# Editing a minibinder against a viral peptidase C51 domain

The surface this binder covered was mostly loops, bordered by stretches of helix and strand, with both hydrophobic and charged side chains. It belonged to a peptidase C51 domain-containing protein from a viral metagenome.

Our target: MGVAEVPSLMSASVDVARGQVGVREDPLNSNEGPQVDAYLRSVGMAPGLAWCAAFCYWCIREAWWWDHFGQDPPFIRTAWTPSIWSWAQGQGLEYWASPTDVHLGREVPDGALFLLHGSVEGVRRVNHVGFVAHLDVQRATIGTVEGNTNPAGSREGGGVYERERPLQDVYRFVMYGAGATGQQGAF

Our starting binder, a helical miniprotein of 64 residues: KISPSMIADYVQDARDMLGFVKQRSEPENTDDEFIKLVRKSFTEEVVEALLEDPDFQALLEEAR

Every structure and binding effect here came from computation, not experiment. Each candidate was built from, and compared with, the parent sequence, meaning the best design up to that point.

## 1. Ser3 to Thr, Arg24 to Lys

We begin with binder Ser3, a loop residue without steady target contact, and Arg24 in helix 1, which formed a salt bridge with target Glu121. The variant was predicted to bind better and became the parent sequence.

Lys24 kept the bridge, so either positive side chain seemed acceptable. Thr3 stayed free, while binder Asp9 gained a hydrogen bond to the target's Arg77 backbone. Neither edit obviously explained the gain.

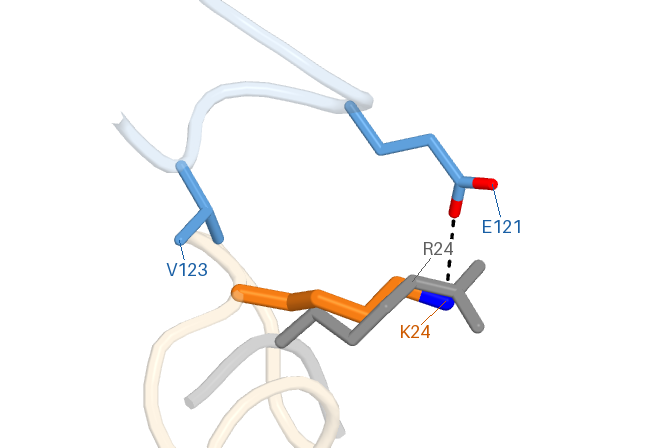
Arg24 to Lys beside target Glu121 and Val123, with the old side chain gray, the new one orange and target residues blue. These views use one predicted model apiece and draw its polar contacts as dashes; the text goes by what most predictions agree on, which may be fewer bonds.

## 2. Asp13 to Asn, Arg39 to Lys, Ser41 to Thr

Binder Asp13, in helix 1, hydrogen-bonded to target Thr78 and Ser83. In helix 2, Arg39 had no lasting contact, and Ser41 made a backbone hydrogen bond with target Ala46. Adding these edits was expected to tighten binding, and all were carried forward.

Asn13 traded Ser83 for the target's Arg77 backbone, plausibly because an amide can donate hydrogen bonds. Thr41 added packing on target Met45, binder Gln12 reached target Ile76, and Lys39 stayed free. The credit could not be divided.

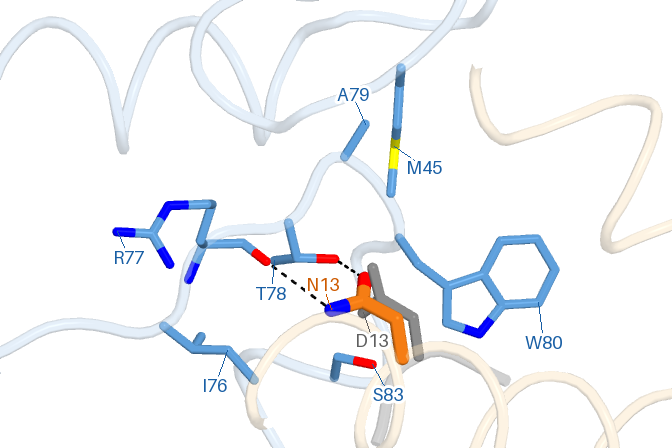
Asp13 to Asn, with target residues including Arg77, Thr78 and Ser83.

## 3. Ser5 to Thr, Leu37 to Thr

Binder Ser5, early in helix 1, hydrogen-bonded to target Asp72, while Leu37 in helix 2 grazed target Trp80. In the model, this pair appeared to impair binding severely, so the parent sequence stayed.

Neither threonine held a contact, and binder Asp9 lost its salt bridge and backbone hydrogen bond with target Arg77. Branching at position 5, or lost hydrophobic bulk at 37, may have unsettled the helices.

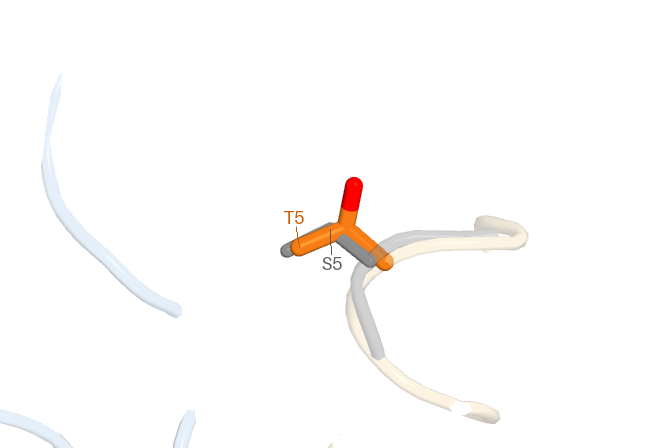
Ser5 to Thr, with the old binder laid onto the new pose and no target residue close enough to draw.

## 4. Asn13 to Met, Gly19 to Asp

Both edits lay in helix 1, where Asn13 hydrogen-bonded to target Arg77 and Thr78, and Gly19 had no steady partner. Together they were a predicted affinity-enhancing change, giving a new parent sequence.

Met13 lay against target Met45, Thr78, Ala79 and Trp80, suggesting that this patch favored a flexible hydrophobic chain. Binder Tyr10 gained a hydrogen bond to the target's Val43 backbone, while Thr41 lost its contacts. Asp19 stayed free, though replacing glycine may have steadied the helix.

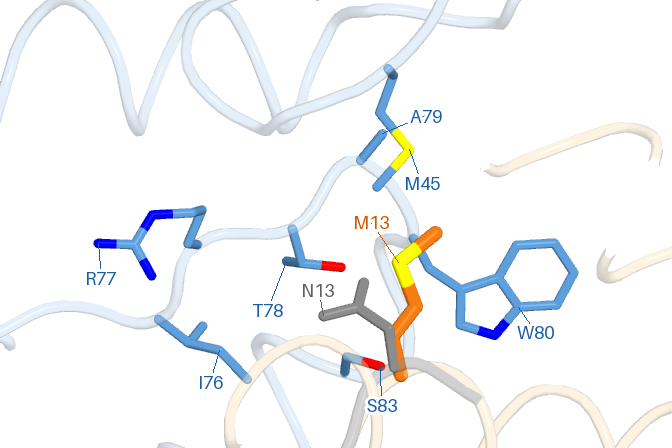
Asn13 to Met, with target residues including Met45, Thr78, Ala79 and Trp80.

## 5. Met13 to Asn, Thr43 to Leu

Binder Met13 occupied the patch we just saw, and Thr43, in a loop, brushed target Gly44, Met45 and Ala46. This variant was predicted to be far less able to bind, and it was dropped.

No reliable arrangement of the complex emerged. Losing methionine's packing may have contributed, but the leucine could also have been responsible.

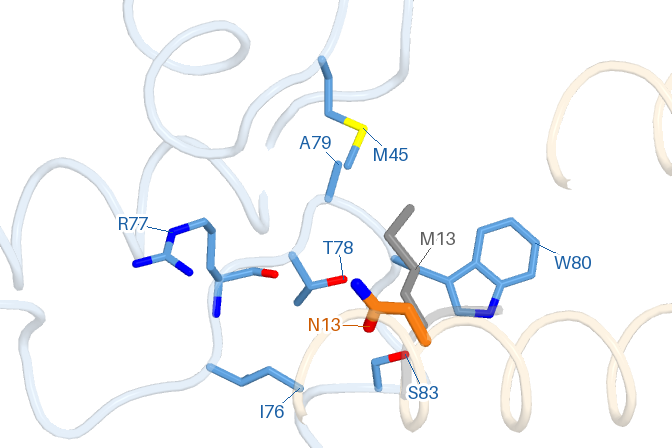
Met13 to Asn laid onto the earlier design's pose, near target Met45, Thr78 and Trp80.

## 6. Met6 to Arg, Asp16 to Asn, Lys40 to Arg

In helix 1, Met6 rested on target Arg77, and Asp16 hydrogen-bonded to target Ser83 and Ser86. Lys40, in helix 2, skimmed target Leu49. These edits were expected to make binding much weaker and were not kept.

The binder could not be placed with confidence. Arg6 might have repelled target Arg77, and neutral Asn16 might have held the serine hydroxyls less well.

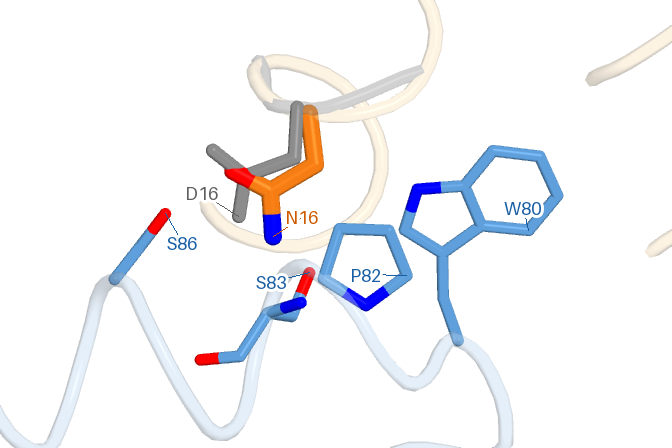
Asp16 to Asn laid onto the earlier design's pose, near target Ser83 and Ser86.

## 7. Thr30 to Val, Thr43 to Leu

Binder Thr30, in helix 2, had no steady target contact, and Thr43 sat lightly against the target's Gly44 to Ala46 stretch. The modeled pair appeared to impair binding greatly, and the parent sequence stood.

Again the pose was uncertain. With Met13 intact this time, suspicion fell on Leu43, though Val30 could have disturbed the fold.

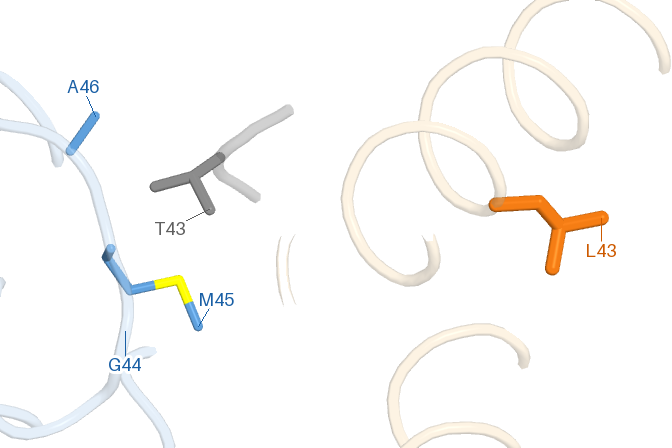
Thr43 to Leu laid onto the earlier design's pose, beside target Gly44, Met45 and Ala46.

## 8. Glu26 to Pro, Thr43 to Leu

Here both edits lay in binder loops, where Glu26 had no regular partner and Thr43 only grazed the target. The predicted change was strongly affinity-reducing and was rejected.

Like every candidate carrying Leu43, this one lacked a dependable pose. Threonine can cap the start of a helix, here helix 3, and leucine cannot. That offered a possible explanation, although Leu43 was never tested alone.

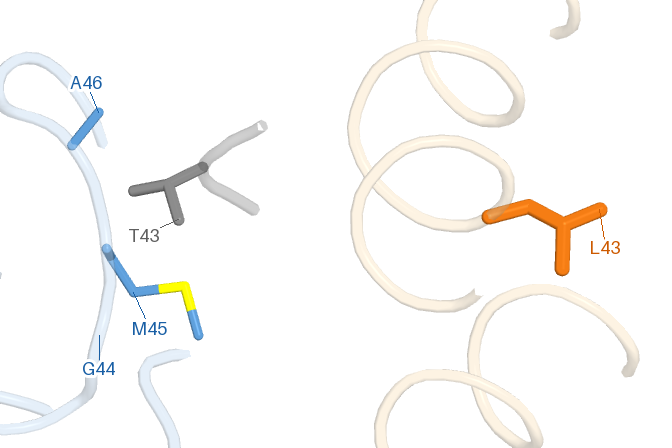
Thr43 to Leu on the earlier design's pose, with target Gly44, Met45 and Ala46.

## 9. Ile7 to Met, Met13 to Asn

Back in helix 1, Ile7 made no steady contact, while Met13 touched target Met45, Thr78, Ala79 and Trp80. The variant was predicted to bind less well, so the parent sequence remained.

Met7 stayed free. Asn13 recovered its earlier hydrogen bonds but no longer reached Ala79 or Trp80, and binder Tyr10 lost target Val43 and Met45. Hydrophobic coverage seemed more valuable here than those bonds, though Met7 might also have mattered.

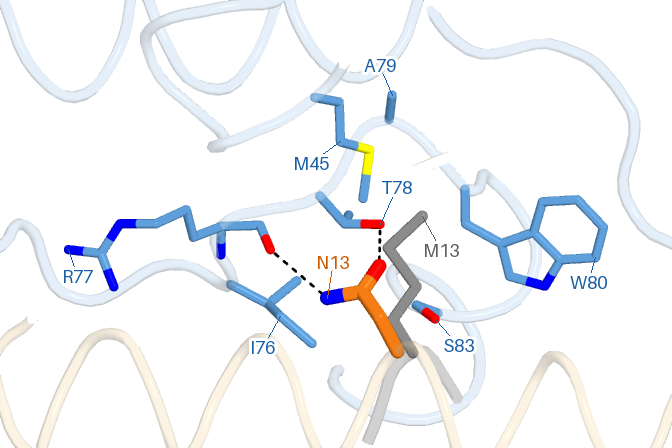
Met13 to Asn, with target residues including Arg77, Thr78, Ala79 and Trp80.

## 10. Met17 to Phe, Gln23 to Gly

Further along helix 1, Met17 leaned on target Trp80, and Gln23 on target Val123. Adding these edits was predicted to weaken binding sharply, and neither was retained.

Phe17 still met Trp80, but Gly23 scarcely reached Val123. Glycine removes side-chain packing and tends to loosen helices, while a rigid ring at 17 may have fitted less well than methionine.

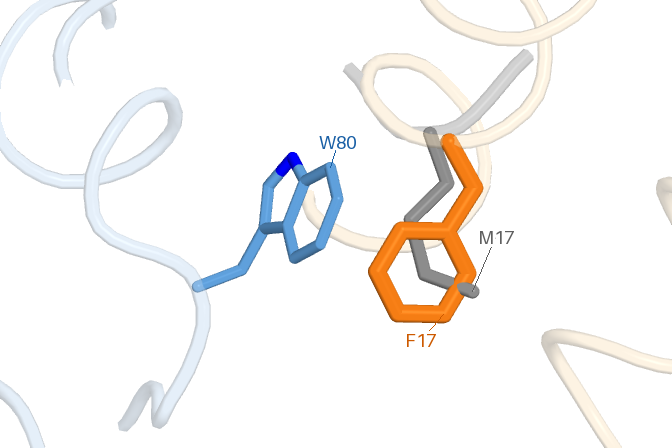
Met17 to Phe beside target Trp80.

## 11. Phe20 to Tyr, Lys24 to Asp

Binder Phe20, in helix 1, nestled among target Trp80, Val120, Glu121, Val123 and Arg125, while Lys24 paired with Glu121. When modeled, these edits appeared to damage binding badly, and they were discarded.

No trustworthy pose resulted. Asp24 would have faced a like charge, and tyrosine's hydroxyl may have suited the largely hydrophobic pocket poorly.

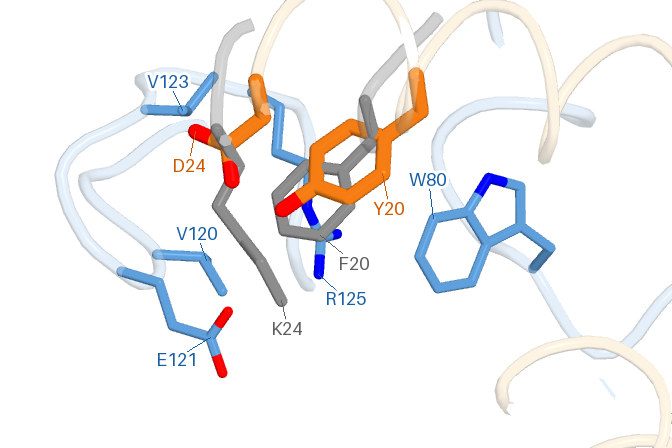
Phe20 to Tyr and Lys24 to Asp, with target Trp80, Val120, Glu121, Val123 and Arg125.

## 12. Met17 to Tyr, Phe20 to Trp

Binder Met17 and Phe20 both touched target Trp80, with Phe20 extending to the target's strands. The pair was computed to reduce affinity greatly, leaving the parent sequence in place.

Both new rings met Trp80, but Trp20 missed target Val120 and Arg125, and binder Asp16 lost its hydrogen bond to target Ser86. The added bulk probably kept the helix from seating as before.

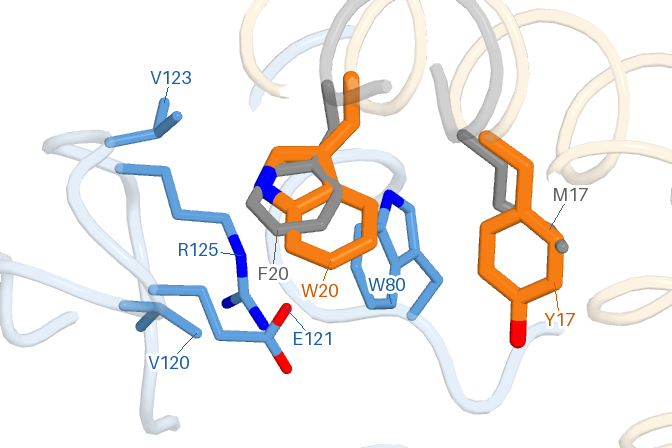
Phe20 to Trp and Met17 to Tyr, with target Trp80, Val120, Glu121, Val123 and Arg125.

## 13. Met13 to Glu, Asp16 to Gly, Phe20 to Tyr

Along one face of helix 1, Met13 covered the patch by target Trp80, Asp16 held target Ser83 and Ser86, and Phe20 filled its pocket. This variant was expected to be far less able to bind and went no further.

Glu13 hydrogen-bonded to target Thr78 but missed Ala79 and Trp80. Gly16 held nothing, and Tyr20 exchanged its packing for a hydrogen bond to target Glu121. The new polar contacts apparently could not make up for these losses.

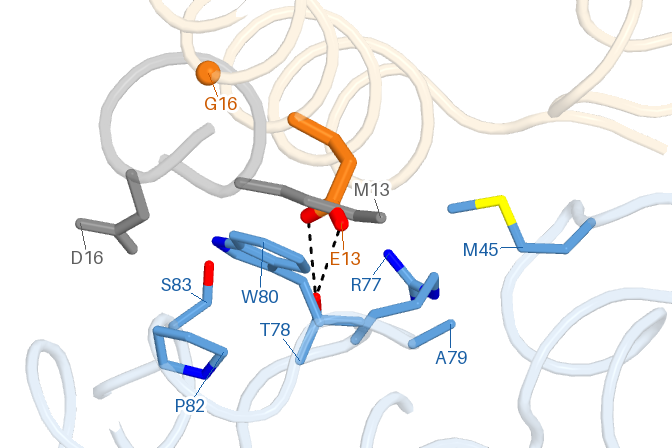
Met13 to Glu and Asp16 to Gly, with target residues including Thr78, Trp80 and Ser83.

## 14. Asp9 to Glu, Phe20 to Ile

Binder Asp9, in helix 1, touched target Ile76 and held Arg77 through a salt bridge and a backbone hydrogen bond. Phe20 lay between target Trp80 and the strands. The edits were predicted to make binding much weaker and were set aside.

The binder shifted. Glu9 went to target Thr78, Trp80 and Ser83, Ile20 had no steady contact, and binder Ser5 released target Asp72. Keeping charge and hydrophobicity seemed insufficient when length and shape changed.

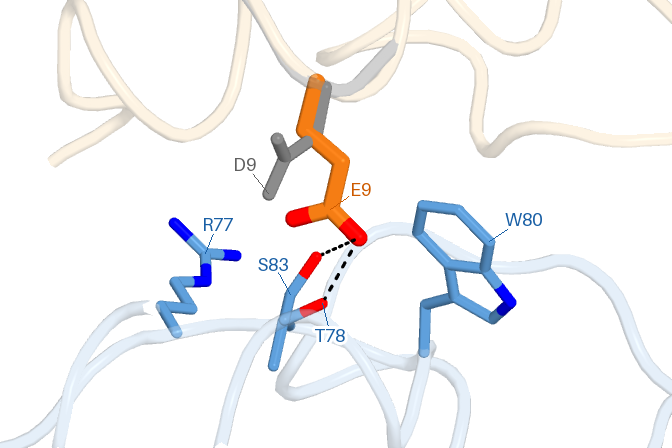
Asp9 to Glu, with the old binder laid onto the new pose, near target Arg77, Thr78, Trp80 and Ser83.

## 15. Asp9 to Lys, Val11 to Ala, Phe20 to Tyr

In helix 1, Asp9 paired with target Arg77, Val11 had no lasting target contact, and Phe20 sat against target Trp80 and its neighbors. In the model, the combination appeared to impair binding heavily and was not adopted.

The binder's placement was unresolved. Lys9 would have replaced attraction to Arg77 with repulsion, Tyr20 may again have fitted poorly, and Ala11 might have thinned the binder's own core.

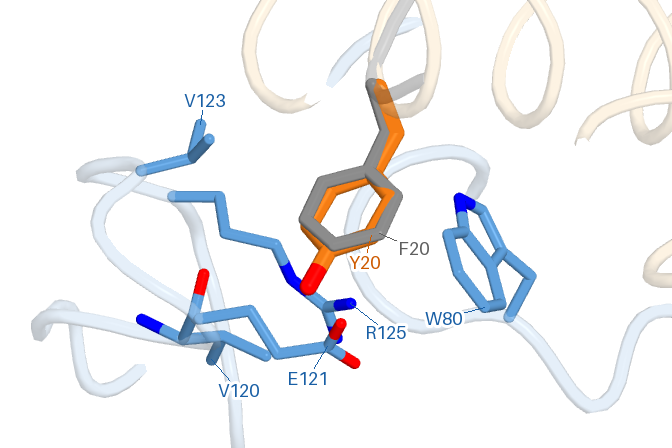
Phe20 to Tyr laid onto the earlier design's pose, among target Trp80, Val120, Glu121, Val123 and Arg125.

## What the target asked of a binder

The best design overall was candidate 4: KITPSMIADYVQMARDMLDFVKQKSEPENTDDEFIKLVKKTFTEEVVEALLEDPDFQALLEEAR

It differed from the start by Ser3 to Thr, Asp13 to Met, Gly19 to Asp, Arg24 to Lys, Arg39 to Lys and Ser41 to Thr. It was predicted to bind far better, with a confidently modeled interface.

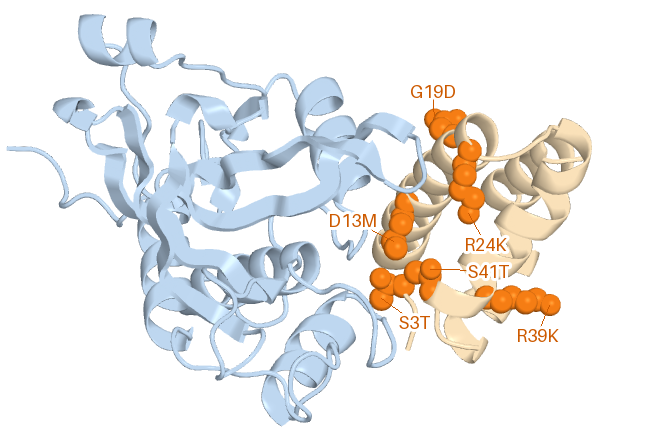
The final complex, with the target pale blue, the binder pale orange and side chains that differ from the start as orange spheres.

Since edits always came in groups, each positional lesson remained an inference. The predictions favored an interface carried by helix 1, with binder Met13, Met17 and Phe20 forming a hydrophobic center around target Trp80. Around it, they favored Ser5 for target Asp72, Met6 and a short, acidic Asp9 for Arg77, and Asp16 for Ser83 and Ser86. Binder Tyr10 covered target Val43 and Met45, Gln23 covered Val123, and a positive residue at 24 paired with Glu121.

The predictions argued against reversing the charge at 9 or 24, polar side chains at 13, rings at 17, glycine at 16 or 23, leucine at 43, and replacing Phe20 with tyrosine, tryptophan or isoleucine.